Biochemist: The target is a bacterial YecA family protein: MPSGDNALDFATISDIFLAHGSLQSPAFFDGYLCARLALEDISAEDWLGQICAALGVEEPATREDAEKLLAWRSMAKERLDAQEMSFEPLLPDELFSLAERAQSLALWCQGFHEVVGEVDHDQRSRWSTPLQEGVSDIEQLSRIDDDIEESSENENDLFALTEHARMTALMLYVEQHPGQPDVEKPEQSFEEGLKEEGLDGEDGEPRH

The starting binder is a nanobody: EVQLVESGGGLVQAGGSLRLSCVASGIILRDHRMAWYRQPPGNERDWVATIWGIAKIYADSVKGRFTVSRDNAKNTLYLQMNSLEPEDTATYYCWDYDSKIWGQGTLVTVSS

A model of the two together, with the target as the first chain:
Amino acid sequence: MPSGDNALDFATISDIFLAHGSLQSPAFFDGYLCARLALEDISAEDWLGQICAALGVEEPATREDAEKLLAWRSMAKERLDAQEMSFEPLLPDELFSLAERAQSLALWCQGFHEVVGEVDHDQRSRWSTPLQEGVSDIEQLSRIDDDIEESSENENDLFALTEHARMTALMLYVEQHPGQPDVEKPEQSFEEGLKEEGLDGEDGEPRH
Amino acid sequence: EVQLVESGGGLVQAGGSLRLSCVASGIILRDHRMAWYRQPPGNERDWVATIWGIAKIYADSVKGRFTVSRDNAKNTLYLQMNSLEPEDTATYYCWDYDSKIWGQGTLVTVSS
Repeated sequence: MPSGDNALDFATISDIFLAHGSLQSPAFFDGYLCARLALEDISAEDWLGQICAALGVEEPATREDAEKLLAWRSMAKERLDAQEMSFEPLLPDELFSLAERAQSLALWCQGFHEVVGEVDHDQRSRWSTPLQEGVSDIEQLSRIDDDIEESSENENDLFALTEHARMTALMLYVEQHPGQPDVEKPEQSFEEGLKEEGLDGEDGEPRH
Repeated sequence: EVQLVESGGGLVQAGGSLRLSCVASGIILRDHRMAWYRQPPGNERDWVATIWGIAKIYADSVKGRFTVSRDNAKNTLYLQMNSLEPEDTATYYCWDYDSKIWGQGTLVTVSS
């Protein structure tokens, strides 16, 4: 009953992948999942099918594995629906090295970018300026080199970059689901509006 | 006032190496997202590498040959360029994303 989070942490999903003969990272698929949930609200059936295809199987090896893979989607969707308060990318915790965590963030961004990169240019040009910038930043982060030194400064830097990726995913989700203000919020309703304070992109905006 | 001053360019044969420097003033370089760009003769500026906190990111054409780094005590950004090719010939600029300031550039010429 207690440890629901423990059952769905990075290590738990990694063990499922390994049991299916895959060394692929759950971080990649969590970024993919978050973008698919944001853009098309990917169904539990389609999610399971796509994970199984990526693992090279027709179905998960056990019922327990199937239930955990489906719970992964449900947890991500529920936390995105609850917005900023509970959503966190599925990434390794501090028991992993800084280099492993940074590479996992890059893989998360790669999965997210793979989905967002499918979106038509006209459609992306209508996203808010902050979202367009955040998506471009995710593409940069998807290519982080693994030459990482351990230090408390680098720990803080990784946290900040991870928060940037997290907020971009939330922003995409919220802009794609405008009819979902939290009516149970104790504070104030969220308006459908976008963050309209323009960050004027000057020339020199990198392509990456 | 923010200033970025590049140095270290020059003439080098293909296969050679150079290290470029970009000394920053008016900012704490570690706190900014910084990049190297290059402008080949008669062409647009192309992105080369970015350093953003812990993250180092490279264009595909230079990955494995170029390394971006910084020395926080000297407030200096570096680009180590190895295995240089004639196509690397360009004026190299550092760029500060946060202040939106370019340096004046340093010329690298790679001869065959």

Where does it sit?

Structural biologist: On a largely helical surface, where its CDR2 covers the target's Leu141, Ile144, Leu158 and Leu161. Nearby, binder Arg30 and Arg33 pair with target Asp157 and Asp137. Every structure and outcome here is computed, not measured. Numbering is sequential along each chain, not an antibody scheme, so residues above 112 are always the target's.

Biochemist: Binder Ile57 rests against target Gln140 and Arg143. What does I57E do?

Structural biologist: Predicted affinity is much lower, and no reliable pose emerges. Despite the nearby arginine, this spot probably suits a hydrocarbon better than a carboxylate.

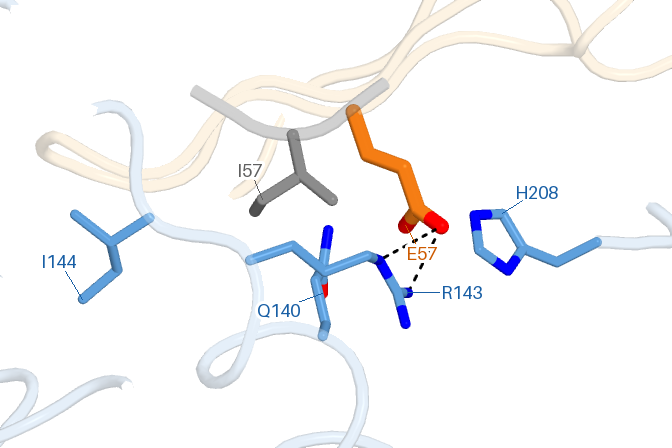
I57E beside Gln140 and Arg143, with the old side chain gray, the new orange and target residues blue. In every panel, a dashed line is a polar contact in that particular model; a bond that most other predictions lack is treated as absent in the text.

Biochemist: Binder Arg33 touches Asp137 and Gln140, Trp52 covers Asp137, Leu141, Leu161 and His164, and Tyr97 hydrogen-bonds to Gln140. What about R33L, W52L and Y97K?

Structural biologist: This variant has far lower predicted affinity and cannot be placed confidently. Losing both a salt bridge and a broad ring may be responsible.

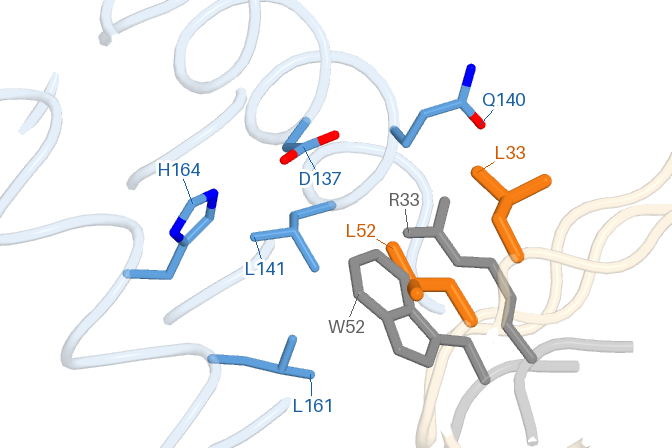
W52L and R33L near target Asp137, Leu141 and His164.

Biochemist: And I57V, back beside Gln140 and Arg143?

Structural biologist: Affinity is predicted to be lower. Valine keeps only Arg143, the pose shifts, and binder Tyr97 loses its hydrogen bond. The shorter chain seems to lack reach.

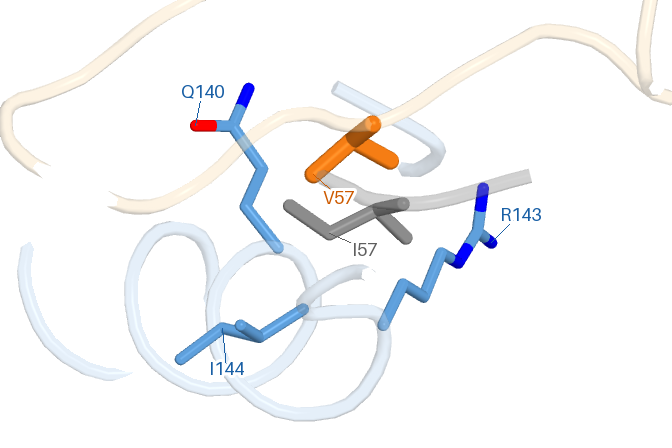
I57V with target Gln140, Arg143 and Ile144.

Biochemist: What of I28T, L29I and I54F? Of these, only Ile54 steadily touches the target, at its Leu98, Ile148, Asn154, Asp157 and Leu158.

Structural biologist: Predicted affinity is higher, so this becomes the parent, the design that later replacements build on. In a shifted pose, Phe54 trades target Leu98 for target Ala102 and Leu161, and its backbone hydrogen-bonds to Asp157. Binder Thr50 gains a bond to Gln140. The ring plausibly fills the hydrophobic patch better, though its effect is not isolated.

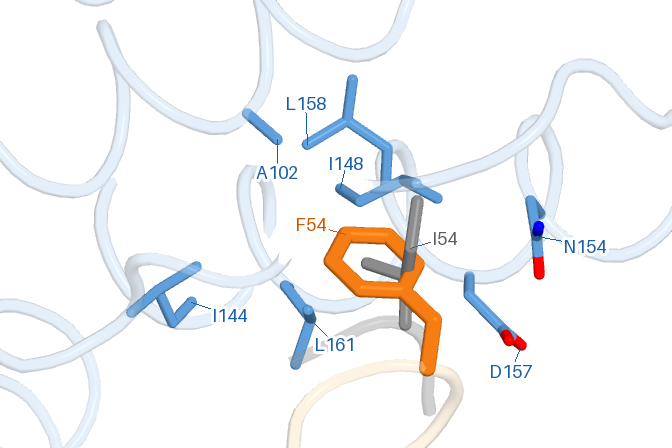
I54F among target Ala102, Ile148, Leu158 and Leu161.

Biochemist: How about W52E, Y58K and A59G? Trp52 lies on Leu141 and Leu161, Tyr58's backbone bonds to Arg143, and Ala59 grazes that arginine.

Structural biologist: Modelled affinity is far lower than the parent's, with no dependable pose. Putting a charge against leucines is a likely cost.

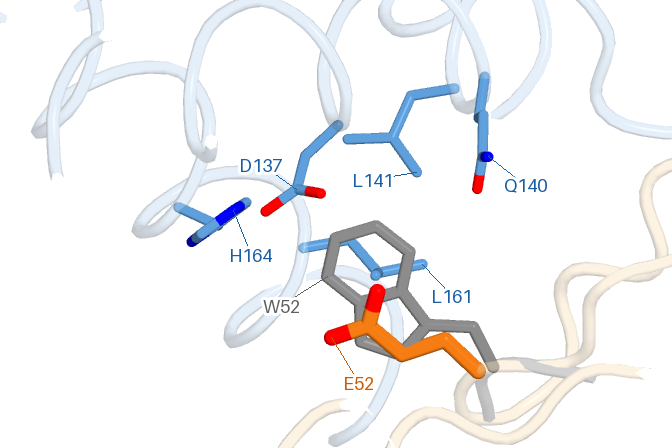
W52E near target Asp137, Leu141 and Leu161.

Biochemist: Ile57 still meets Gln140 and Arg143. What happens with I57L?

Structural biologist: It gives higher predicted affinity and is carried forward. Leucine keeps both contacts and adds Ile144, although binder Lys63 loses a salt bridge to Asp145. Since the two side chains are isomers, branching farther from the backbone apparently fits better.

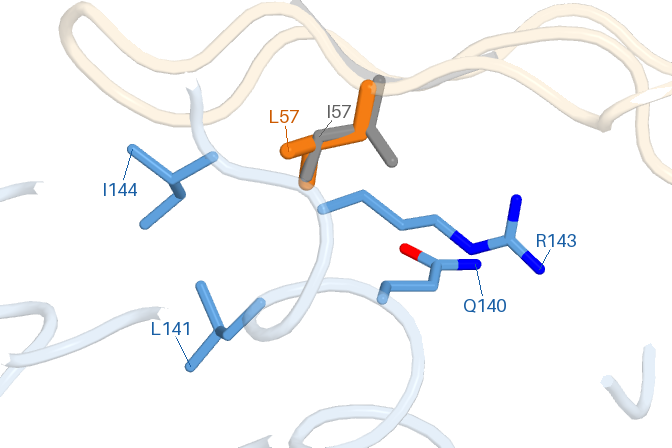
I57L with target Gln140, Arg143 and Ile144.

Biochemist: Binder Arg33 pairs with Asp137, Thr50 bonds to Gln140, and Gly53 brushes Asp157. What do R33Y, T50I and G53N give?

Structural biologist: Much lower predicted affinity. The nanobody adopts a different pose, with Tyr33 bonding to Ser128 and Glu175, and Ile50 against Met167. The lost polar contacts may have helped set its orientation.

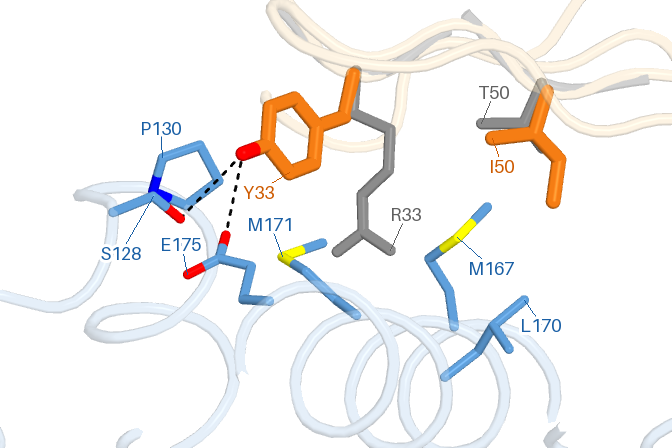
R33Y and T50I near target Ser128, Met167 and Glu175, with the parent laid onto the variant's pose.

Biochemist: And W52E, A59G and Y97D, where the parent touches the leucine patch, Arg143 and Gln140, respectively?

Structural biologist: Computed affinity is far lower, and the placement is uncertain. Besides removing the tryptophan, this adds acids that target Asp137 could repel.

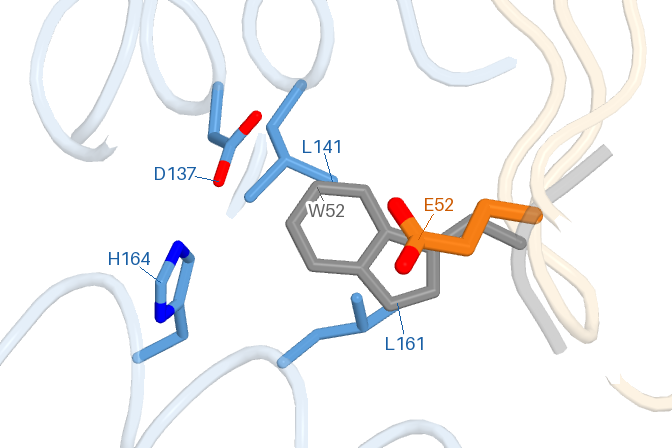
W52E with target Asp137, Leu141, Leu161 and His164.

Biochemist: Binder Trp52 and Phe54 share Leu161, while Leu57 reaches Ile144. What about W52Y, F54I and L57F?

Structural biologist: The prediction is much lower affinity, without a convincing pose. All three remain largely hydrophobic, which suggests that size and shape matter too.

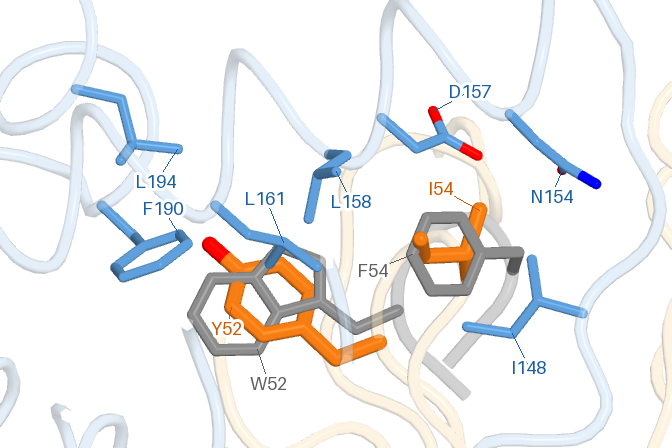
F54I and W52Y near target Ile148, Leu158 and Leu161.

Biochemist: Binder Thr50 and Tyr97 bond to Gln140, and Tyr58's backbone to Arg143. How do T50I, Y58F and Y97I fare?

Structural biologist: Predicted affinity comes out far lower, with no trustworthy pose. Each replacement removes a hydroxyl, so Gln140 may be left without its partners.

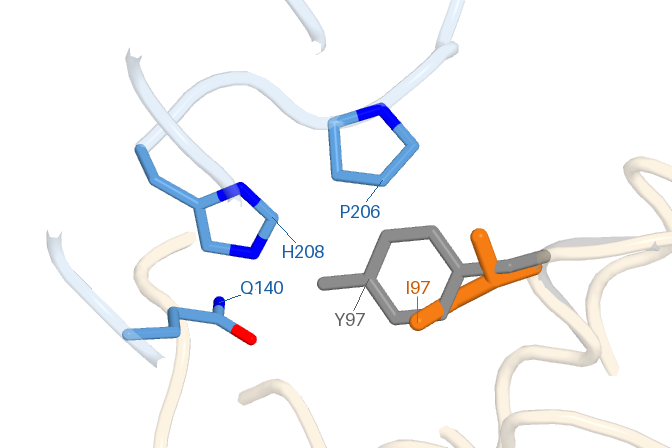
Y97I near target Gln140, Pro206 and His208, with the variant laid onto the parent's pose.

Biochemist: What about F54P, A55F and Y58F? Phe54 lies against Leu158 and its neighbours, Ala55 against Ile144, and Tyr58 bonds to Arg143.

Structural biologist: Expected affinity is much lower. Phe55 takes over target Ala102, Leu158 and Leu161 from position 54, but the backbone bonds to Asp157 and Arg143 disappear. Proline has no amide hydrogen to donate, and relocating the ring apparently cannot compensate.

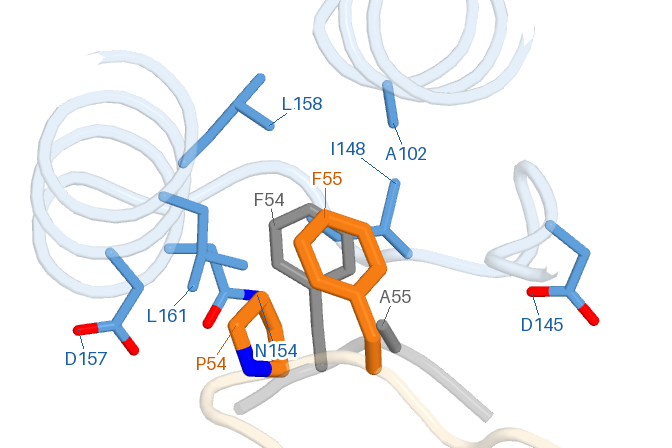
F54P and A55F among target Ala102, Asp157 and Leu158.

Biochemist: And A55P alone, at that Ile144 contact?

Structural biologist: Predicted affinity is essentially unchanged, so the parent keeps alanine. Proline retains Ile144 and adds Leu161, while binder Lys56 and Lys63 gain polar contacts. Those additions do not explain the flat result.

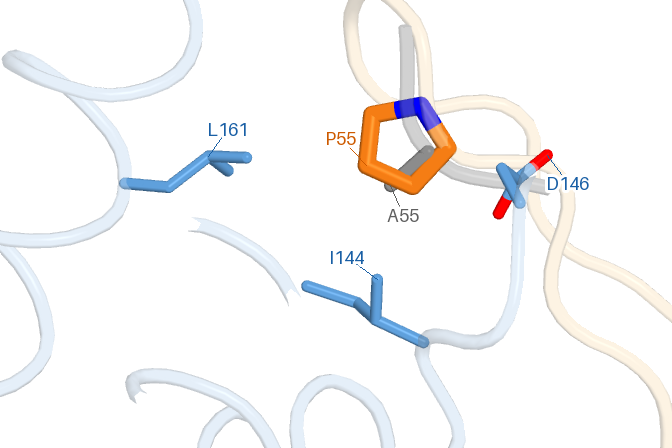
A55P with target Ile144, Asp146 and Leu161.

Biochemist: Binder Ala55 touches Ile144, Trp95 leans on Glu205, and Lys100 pairs with that glutamate. What follows from A55F, W95F and K100E?

Structural biologist: A far lower computed affinity. Both Glu205 contacts vanish. Phe55 spreads onto Gln140 and Arg143 as the pose shifts, and binder Trp47 and Thr50 lose their hold there. Crowding and charge reversal could each contribute.

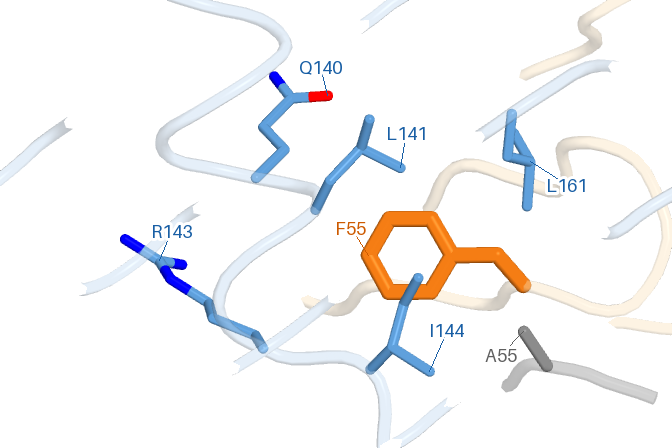
A55F beside target Gln140, Arg143 and Ile144.

Biochemist: What of G53A, A55V and Y97F? The old residues skim Asp157, touch Ile144 and bond to Gln140, respectively.

Structural biologist: Affinity is modelled as much lower. Ala53 meets Asp157 and Val55 keeps Ile144, but the pose shifts, and binder Phe97, Trp47 and Thr50 all lack their Gln140 contacts. Added bulk, the missing hydroxyl or both may be responsible.

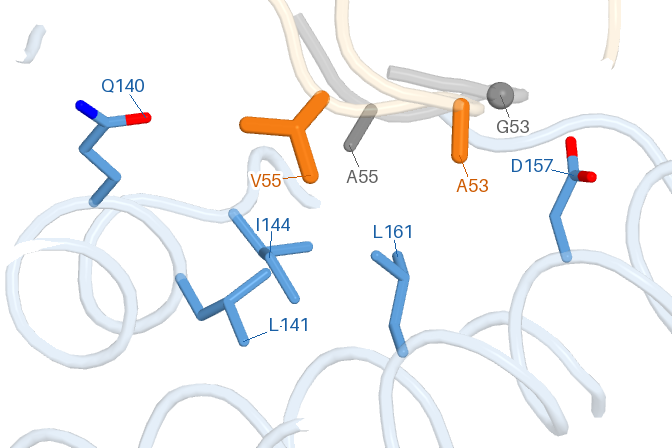
A55V and G53A near target Ile144 and Asp157.

Biochemist: And T28I, Y97R and S99N? Tyr97 bonds to Gln140, while the other two make no lasting contact.

Structural biologist: Predicted affinity is higher, and all three enter the parent. Arg97 forms salt bridges with Glu133 and Asp137, and binder Leu57 gains Leu141. Ile28 and Asn99 make no steady contact, so charge pairing is the likeliest explanation, though no variant tests it alone.

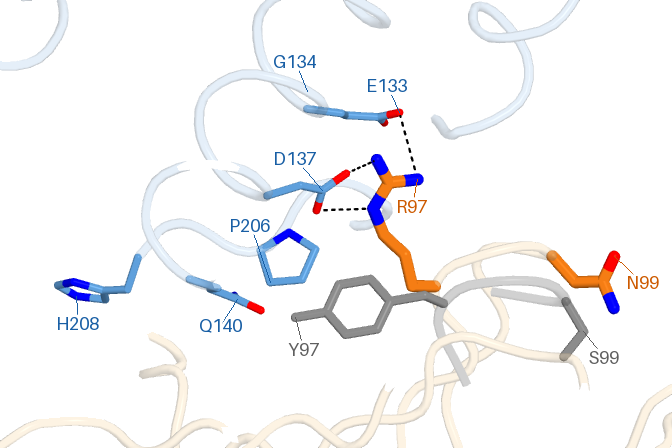
Y97R and S99N with target Glu133, Asp137 and Gln140.

Biochemist: Binder Phe54 covers Leu158 and Leu161, Ala55 touches Ile144, and Leu57 lies across Gln140, Leu141, Arg143 and Ile144. What do F54V, A55R and L57T do?

Structural biologist: They leave predicted affinity far lower and the pose unresolved. Shrinking two hydrophobic side chains and placing a bulky charge between them probably spoils the fit.

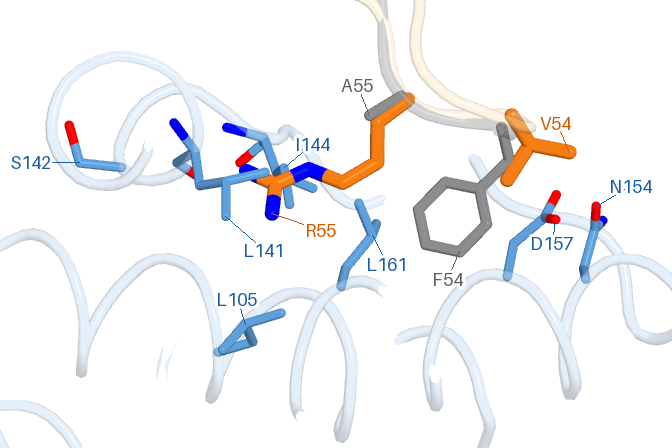
F54V and A55R near target Leu141, Ile144 and Leu161, with the variant laid onto the parent's pose.

Biochemist: Which design is best overall?

Structural biologist: The one carrying L29I, I54F, I57L, Y97R and S99N, with position 28 back to isoleucine. Its interface is confidently modelled, and its predicted affinity is far higher than the starting nanobody's.

Its sequence is: EVQLVESGGGLVQAGGSLRLSCVASGIIIRDHRMAWYRQPPGNERDWVATIWGFAKLYADSVKGRFTVSRDNAKNTLYLQMNSLEPEDTATYYCWDRDNKIWGQGTLVTVSS

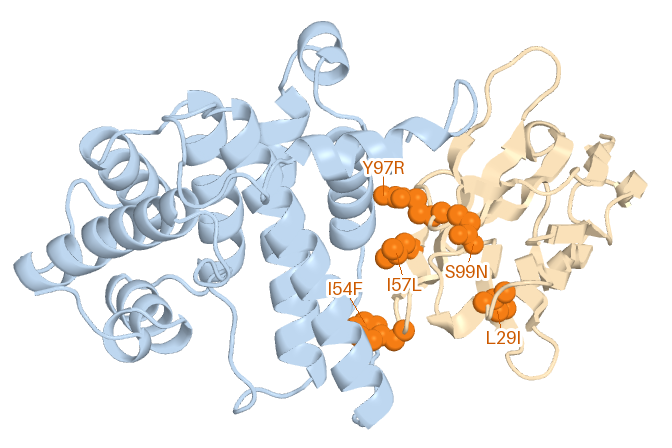
The final complex, with the target pale blue, the binder pale orange and side chains that differ from the start as orange spheres.

Biochemist: So what does this target want from a binder?

Structural biologist: The predictions favor a closely fitted hydrophobic CDR2: tryptophan at 52 over Leu141 and Leu161, phenylalanine at 54 against Ile148 and Leu158, and leucine at 57 reaching Ile144. Only that leucine's benefit is shown in isolation. Position 55 suits something compact, either alanine or proline.

Around this core, they favor arginines at 30, 33 and 97 facing the target's acids, and threonine at 50 bonding to Gln140. They disfavor a shorter or acidic side chain at 57. Judging from combined replacements, they also disfavor losing Trp52 or Phe54, adding bulk at 53 or 55, stripping away polar partners, and bringing acids to this already acidic surface.